User: The target is a DUF2147 domain-containing protein from Hyphomicrobiales.
Target sequence: MRIAVLTACAALMSTAAVSYAQESADPSGTWLRDDGNARVRIAPCGSNICATNLWIRDTSKGEEAGDRLVMSLKPKSADTLAGTAYDAKRDRTYAITVQVSGKSLLTRGCILGGVLCKDVHWQPAP
Starting minibinder sequence: MSEVKKIIKAALKYEEVRPALGFLYSDDISNIKALNSKKFKKALKKELKKIAKEKGNPDFKDLFEFIDKSQ

Modelled complex:
């Protein structure tokens, strides 16, 4: 009677507390690349995630504002997404991982079947 | 300079190879790494054979020898 009601409420609160501890691996946001050459917006685009150049400091090597990568990403672990990035401007597909660590990203872009990689660190942009 | 970076630097001397080895942002190799050196060399040789077929058989003999001598 009285005991069953109190037990049910406590159990529900415990279940809710477990749900509260779950962390989200969401790479969305506006980011500064660690070489200082790019500000990039990452956001959903249809069923994909797009990285769009907002600003490029030095365009002499072919990067431009408006350039876009279309990423097809799946969870790899609690903090990491993995999949492909398509660069329509260059007609190339890269293997990519995106690790979300609070206020930063670590991205890995790979070529040659995923075996030759470049790591990039990102910080939040205002 | 690491073995992988030496191989990539040598490969980038070939105009026909540059497009296949370009990364998203630049040809800057300072942050490049192979996840497995043996798999990297195998994958690179496979890509060079593909480029040779597509680009009129440029002479990659010296590059193949350099890759093979690295291990």
């Amino acid at each position: 009677m009285r005991i069953a009601v109190l037990t049910a409420c406590a159990a529900l609160m415990s279940t809710a507390a477990v749900s509260y501890a779950q962390e989200s691996a969401d790479p969305s946001g506006t980011w500064l690349r660690d070489d200082g050459n790019a500000r990039v917006r990452i956001a959903p685009c249809g069923s994909n995630i797009c990285a769009t150049n907002l600003w490029i400091r030095d365009t002499s090597k072919g990067e431009e504002a408006g350039d876009r990568l279309v990423m097809s990403l799946k969870p790899k672990s609690a903090d990491t997404l993995a999949g492909t990035a398509y660069d329509a401007k260059r007609d190339r597909t890269y293997a990519i991982t995106v690790q979300v660590s609070g206020k930063s990203l670590l991205t890995r872009g790979c070529i040659l079947g995923g075996v030759l990689c470049k790591d990039v660190h990102w910080q939040p942009a205002p | 300079m690491s073995e992988v970076k030496k191989i990539i630097k040598a490969a980038l001397k070939y105009e026909e190879v540059r497009p296949a080895l370009g990364f998203l942002y630049s040809d800057d190799i300072s942050n490049i790494k192979a996840l497995n050196s043996k798999k990297f060399k195998k994958a690179l040789k496979k890509e060079l054979k593909k480029i040779a077929k597509e680009k009129g058989n440029p002479d990659f003999k010296d590059l193949f020898e350099f890759i093979d001598k690295s291990q």
All structures and outcomes here are computed predictions, not measurements.

Evaluate Pro19Arg in the binder: better, worse or equivalent?

Reply: A worse binder, by prediction. Pro19, in helix 2, makes a backbone hydrogen bond to target Arg92, whereas arginine only grazes target Arg90. Binder Glu47 and Glu54 gain salt bridges to target Arg92, which apparently do not compensate.

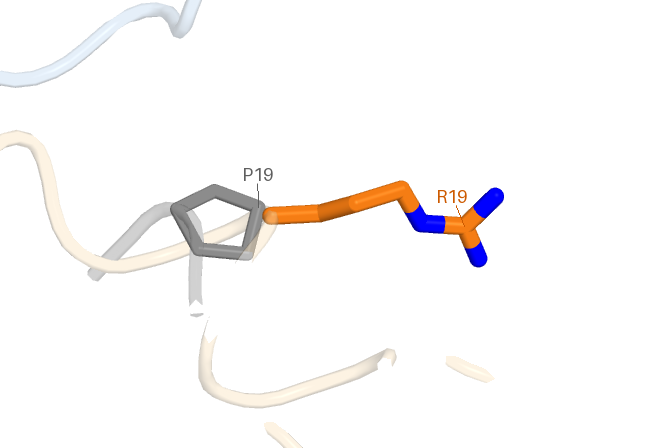
Pro19Arg, with the old side chain gray and the new one orange; target residues, otherwise blue, are too distant to appear. Throughout, dashed lines are the polar contacts of just the one model drawn; the text counts only contacts that most of the models share.

User: Classify the effect of Phe23Pro on affinity: enhancing, neutral or detrimental?

Reply: Strongly detrimental, as modelled. Phe23, in helix 2, rests against target Ile111, Leu116, Cys117 and Lys118, and with proline the binder cannot be placed reliably. Losing the aromatic ring and disturbing the helix are both plausible causes.

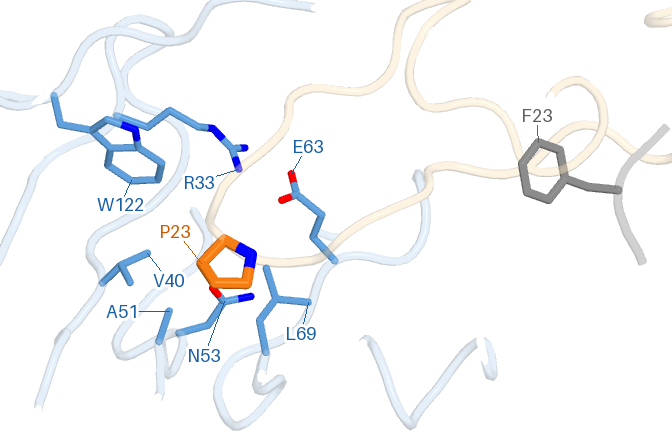
Phe23Pro, with the old binder overlaid on the new pose and target residues including Arg33, Glu63, Leu69 and Trp122.

User: Is binding worse or better with Pro19Asp/Asn31Gly?

Reply: Predicted to be worse. The backbone hydrogen bond at binder position 19 moves from target Arg92 to Arg90. In the binder's loop, Asn31 lies against target Lys118, while glycine only brushes that strand. This step cannot separate the two effects.

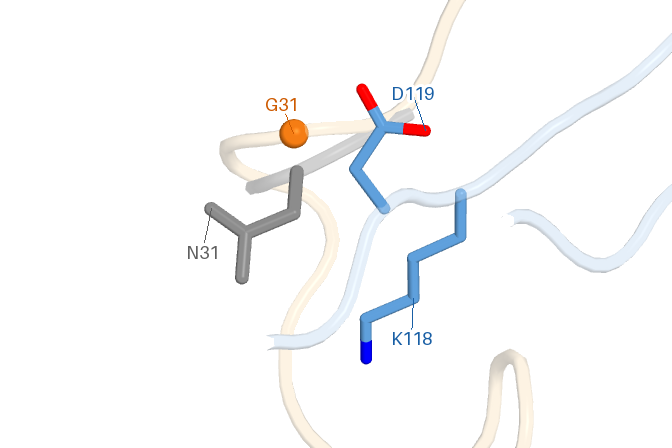
Asn31Gly beside target Lys118 and Asp119.

User: Could you say whether Ser26Glu/Phe40Ala is favourable for binding?

Reply: No, it is predicted to be highly unfavourable, and no dependable complex emerges. Loop residue Ser26 hardly reaches target Lys118, but Phe40, in helix 3, covers target Leu112, Val115 and Leu116. Stripping that hydrophobic cover is the likelier cause, though neither change is isolated.

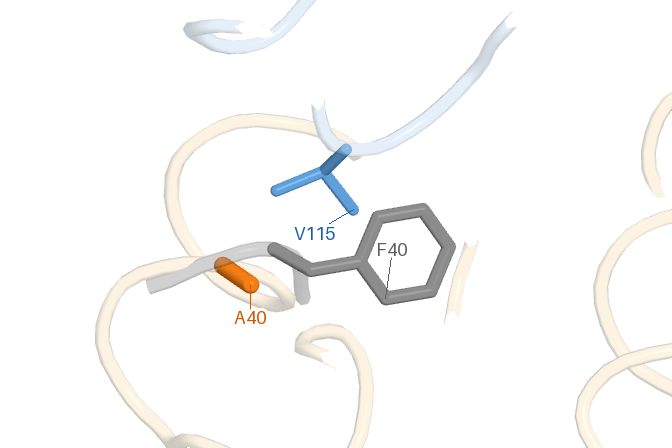
Phe40Ala with target Val115, the old binder overlaid on the new pose.

User: Does the binder bind better with Glu15Pro/Leu35Lys?

Reply: No, predicted binding is about the same, so the starting design stays. Position 15, in helix 2, has no steady target contact either way. In the loop, Lys35 gives up leucine's packing against target Cys117 but keeps the backbone hydrogen bond with target Val115, which may matter more.

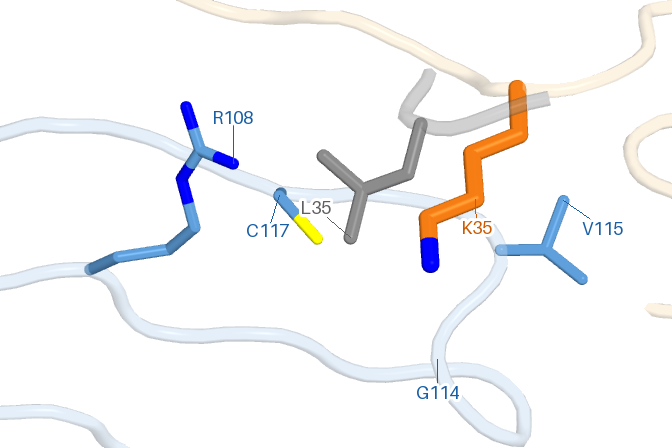
Leu35Lys with target Arg108, Gly114, Val115 and Cys117.

User: Evaluate Leu21Ile/Leu44Thr: better, worse or equivalent?

Reply: A worse binder in the prediction. Both leucines, from helices 2 and 3, touch target Leu112. Ile21 meets target Ile111 instead, and the smaller, polar Thr44 scarcely reaches Leu112. Poorer coverage of that leucine may explain the pair's loss.

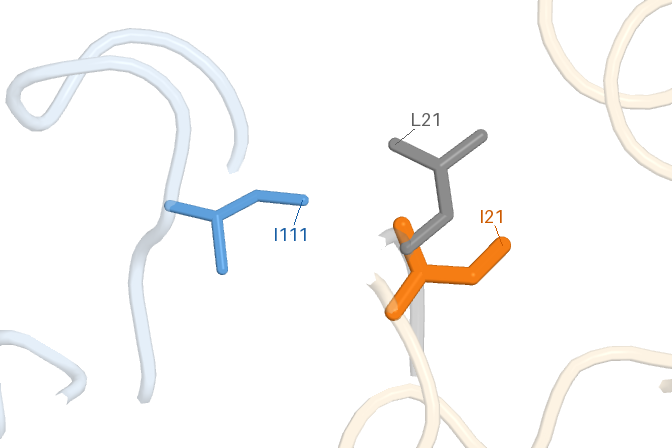
Leu21Ile with target Ile111, the old binder overlaid on the new pose.

User: Classify Asp27Gln: enhancing, neutral or detrimental?

Reply: Strongly enhancing for predicted affinity, and this becomes the best design so far. Loop residue Asp27 has no steady partner, whereas glutamine lies against target Arg33 and Lys118. Binder Phe23 also gains target Gly109, and binder Leu24 gains target Ile111 and Leu116. A longer, neutral side chain may better suit a surface where acidic Asp35 and Glu63 lie among basic residues. The next steps build on Gln27.

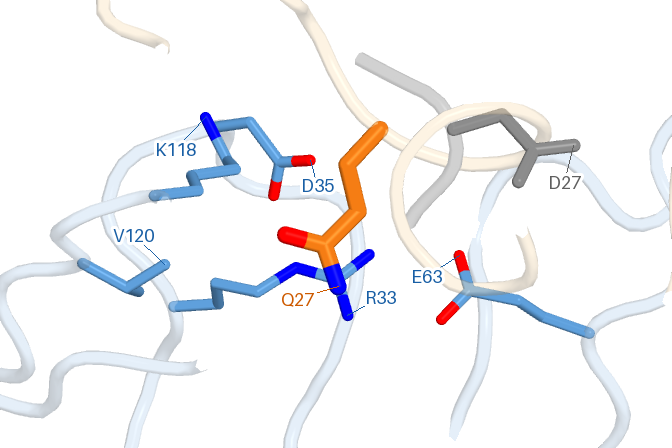
Asp27Gln in overlay, with target Arg33, Asp35, Glu63, Lys118 and Val120.

User: Is binding worse or better with Ser26Val?

Reply: Neither; predicted binding is about level, and serine stays. Valine keeps serine's contact with target Glu63 and adds target Arg90. Binder Asp28 and Ser30 gain polar bonds to target Lys118 while binder Asn31 loses its hydrogen bonds, possibly an even trade.

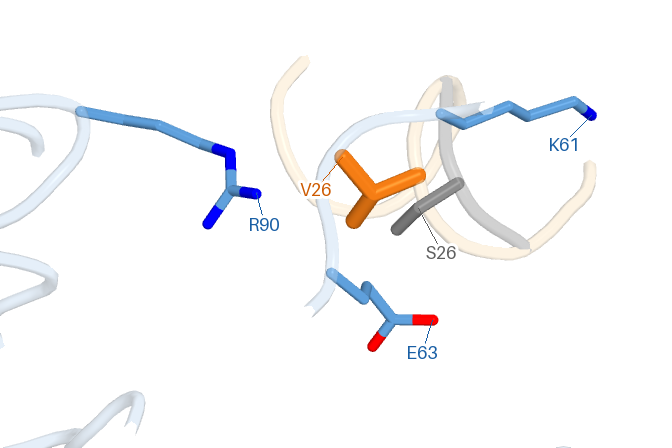
Ser26Val with target Lys61, Glu63 and Arg90.

User: Could you say whether Ser26Asp/Leu35Pro is favourable?

Reply: No, unfavourable as computed. Asp26 adds a salt bridge to target Arg90, but Pro35 loses the backbone hydrogen bond and most of the packing with target Val115. Proline has no amide hydrogen to donate, which could explain why this pair suffers while the one containing Lys35 does not.

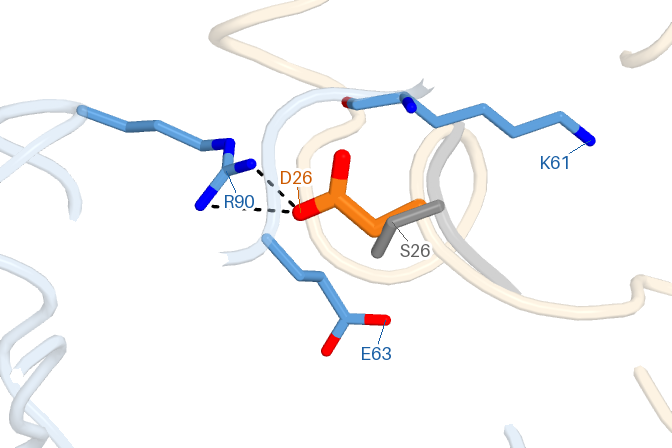
Ser26Asp with target Lys61, Glu63 and Arg90.

User: Does the binder bind better with Ser26Val/Leu35Lys?

Reply: No, it is expected to bind about the same, and neither change is kept. Val26 behaves as it does alone. Lys35, like leucine, touches target Val115 and pairs with its backbone, suggesting that this position depends chiefly on its main chain.

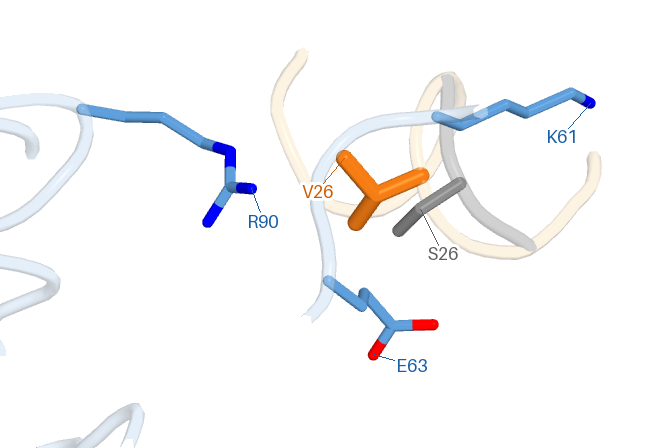
Ser26Val beside target Lys61, Glu63 and Arg90.

User: Evaluate Val4Met/Ala43Trp: better, worse or equivalent?

Reply: A far worse binder, by prediction. Both original residues only skim the target. Met4, in helix 1, now reaches target Leu116, and Trp43, in helix 3, sits on target Ile111 and Leu112. However, binder Leu44 and Glu47 lose their hold on that Leu112. The bulky indole may crowd them away, although Met4 could contribute.

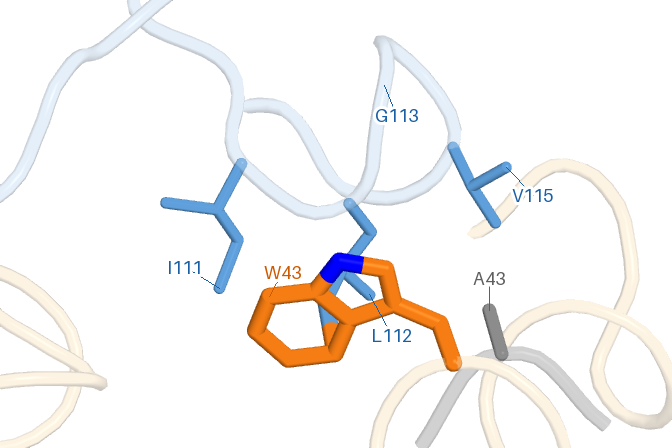
Ala43Trp with target Ile111, Leu112, Gly113 and Val115.

User: Classify Ser26Thr/Leu44Met: enhancing, neutral or detrimental?

Reply: Neutral for modelled affinity, so the pair is not carried forward. Thr26 still meets target Glu63, and Met44 still meets target Leu112, where a long nonpolar chain seems an adequate substitute for leucine. A new salt bridge from binder Glu54 to target Arg92 brings no evident net gain.

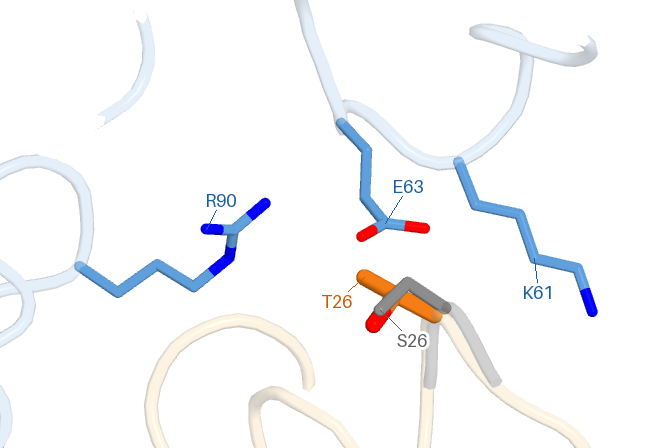
Ser26Thr with target Lys61, Glu63 and Arg90.

User: Is binding worse or better with Asn31Gly alone?

Reply: Worse, as predicted against the best design so far. Here Asn31 hydrogen bonds to target Lys118 and the backbone of target Asp119. Glycine offers only a backbone bond to Asp119, and binder Ile32 leaves target Leu116. New bonds from binder Asp28 and Ser30 to target Lys118 apparently fall short of replacing these.

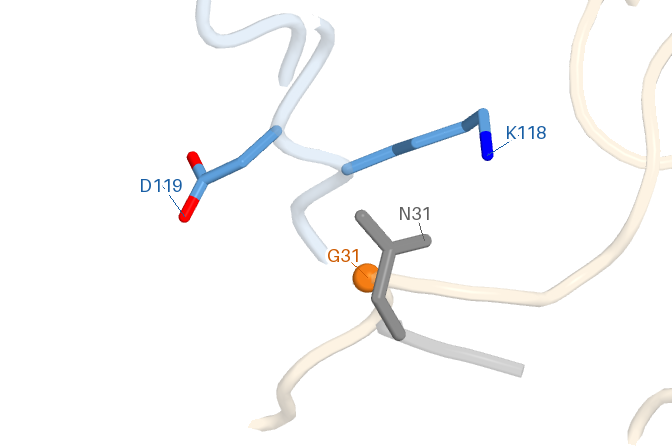
Asn31Gly with target Lys118 and Asp119.

User: Could you say whether Leu24Tyr is favourable?

Reply: No, it is computed to be very unfavourable. Tyrosine, in helix 2, keeps leucine's contacts with target Ile111, Leu116 and Lys118 and adds hydrogen bonds to the target backbone from Leu116 to Lys118. Yet binder Phe23 loses target Ile111, and binder Ile32 loses target Leu116. The larger ring may displace its neighbours, though the contacts do not fully explain so large a drop.

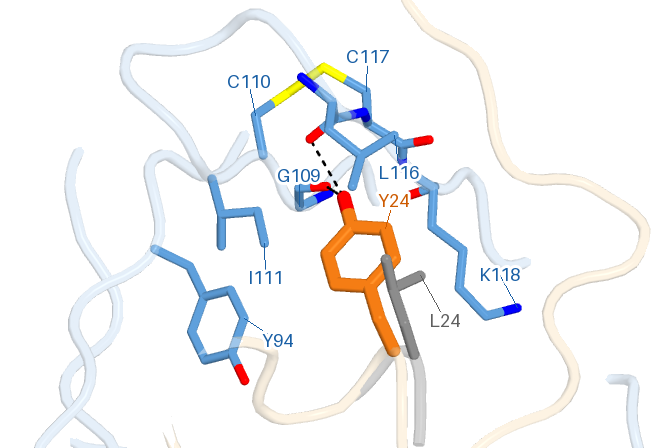
Leu24Tyr with target residues including Tyr94, Ile111, Leu116, Cys117 and Lys118.

User: Does the binder bind better with Ala10Lys/Gln27Asp?

Reply: No, predicted binding is far worse. Position 10, in helix 1, has no steady target contact before or after. Asp27 gives up glutamine's packing against target Arg33 and Lys118 and merely grazes target Lys61, while binder Leu24 loses target Ile111 and Leu116. This mirrors the gain from Asp27Gln alone, so the reversal is probably the main cause.

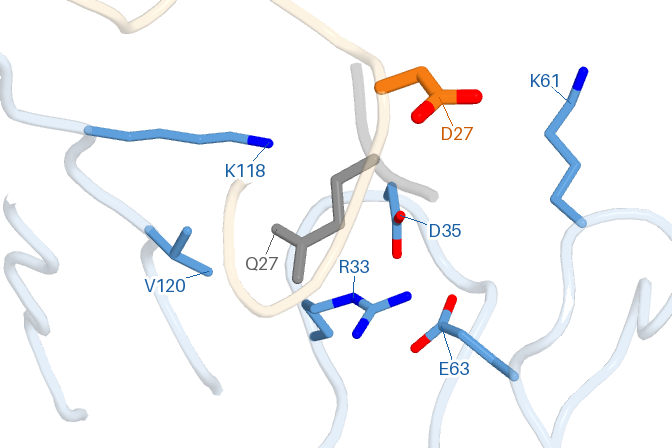
Gln27Asp with target Arg33, Asp35, Lys61, Glu63, Lys118 and Val120.

User: Evaluate Pro19Asp/Lys33Tyr: better, worse or equivalent?

Reply: A worse binder, as modelled. Loop residue Lys33 sits near the like charge of target Arg108. Tyrosine hydrogen bonds to target Arg108 and Asp119 and keeps the backbone pairing with target Cys117. However, Asp19 trades packing against target Arg90 for a backbone hydrogen bond, and binder Ser26 and Gln27 lose their packing. Those losses may outweigh the new bonds, but neither change can be blamed alone.

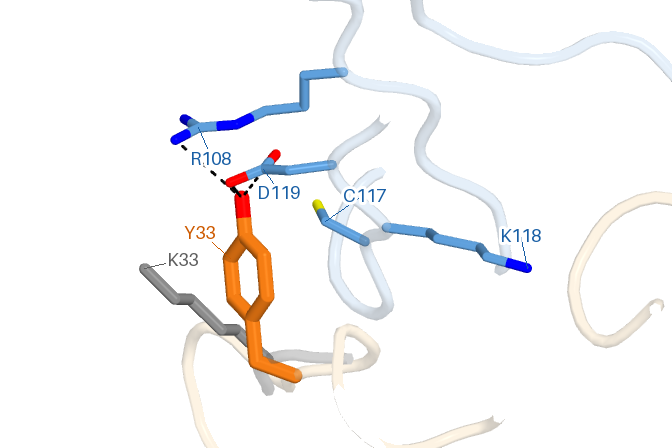
Lys33Tyr with target Arg108, Cys117, Lys118 and Asp119.

User: Classify Gln27Asp/Phe66Leu: enhancing, neutral or detrimental?

Reply: Detrimental to predicted affinity. Position 66, in helix 4, makes no steady target contact with either side chain. Asp27 forms a salt bridge to target Lys61 but leaves target Arg33 and Lys118, and binder Leu24 again loses target Ile111 and Leu116. The charge pair seems a poor substitute for the arrangement glutamine supports.

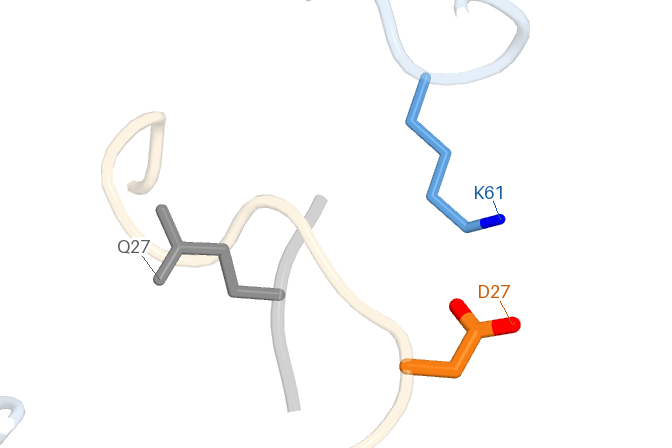
Gln27Asp with target Lys61, the old binder overlaid on the new pose.

User: Is binding worse or better with Ala20Leu/Asn31Gly?

Reply: Predicted to be better, and both changes are kept. Ala20, in helix 2, hardly reaches target Arg92 and Ile111, while leucine settles against both. Gly31 loses asparagine's hydrogen bonds, but binder Phe23 gains target Leu116 and Cys117, and binder Leu24 trades some packing for a backbone hydrogen bond to target Lys118. Since Asn31Gly alone does worse, Leu20 probably supplies the gain by filling space that alanine leaves open.

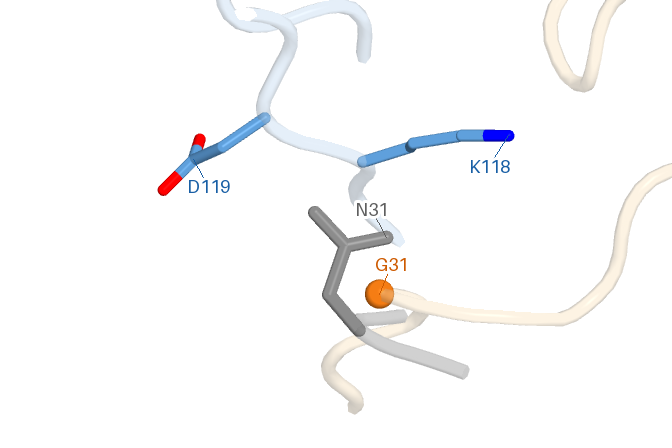
Asn31Gly next to target Lys118 and Asp119.

User: Which design is best overall?

Reply: The one carrying Ala20Leu/Asp27Gln/Asn31Gly. It is predicted to bind far better than the start, with a confidently modelled interface.
Final sequence: MSEVKKIIKAALKYEEVRPLLGFLYSQDISGIKALNSKKFKKALKKELKKIAKEKGNPDFKDLFEFIDKSQ

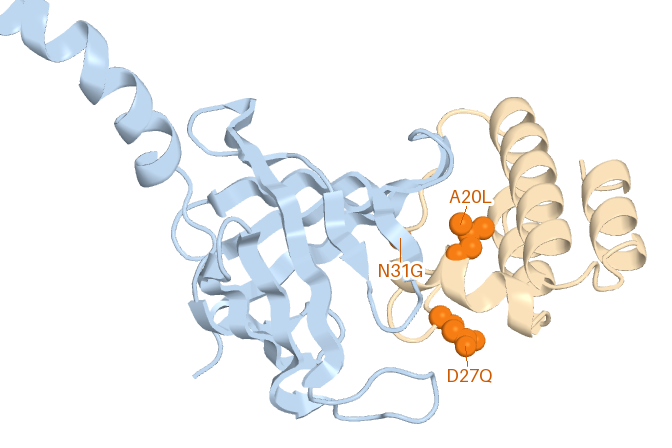
The whole final complex, with the target pale blue, the binder pale orange and the side chains that differ from the start as orange spheres.

User: What does this target want from a binder?

Reply: The predictions favour hydrophobic cover over target Ile111, Leu112 and Leu116. On the binder, that means aromatic Phe23 and Phe40, leucine at 20, and leucine or methionine at 44, supported by Ile8 and Ile32. They also favour backbone pairing from binder positions 33 and 35 to target Cys117 and Val115, with leucine or lysine tolerated at 35.

At the polar edge, they prefer glutamine to aspartate at binder position 27, although its partner shifts to target Lys61 in the final design. There, binder Asp28, Lys33 and Glu47 form salt bridges with target Lys118, Asp119 and Arg92, respectively. Binder position 26 accepts serine, threonine or valine, and every variant replacing Pro19 does worse.

The predictions argue against proline at 23 and tyrosine at 24. On the weaker evidence of paired changes, they also disfavour proline at 35, alanine at 40, tryptophan at 43 and threonine at 44. Added hydrogen bonds or salt bridges often fail to help when existing packing or backbone pairing is lost along the way.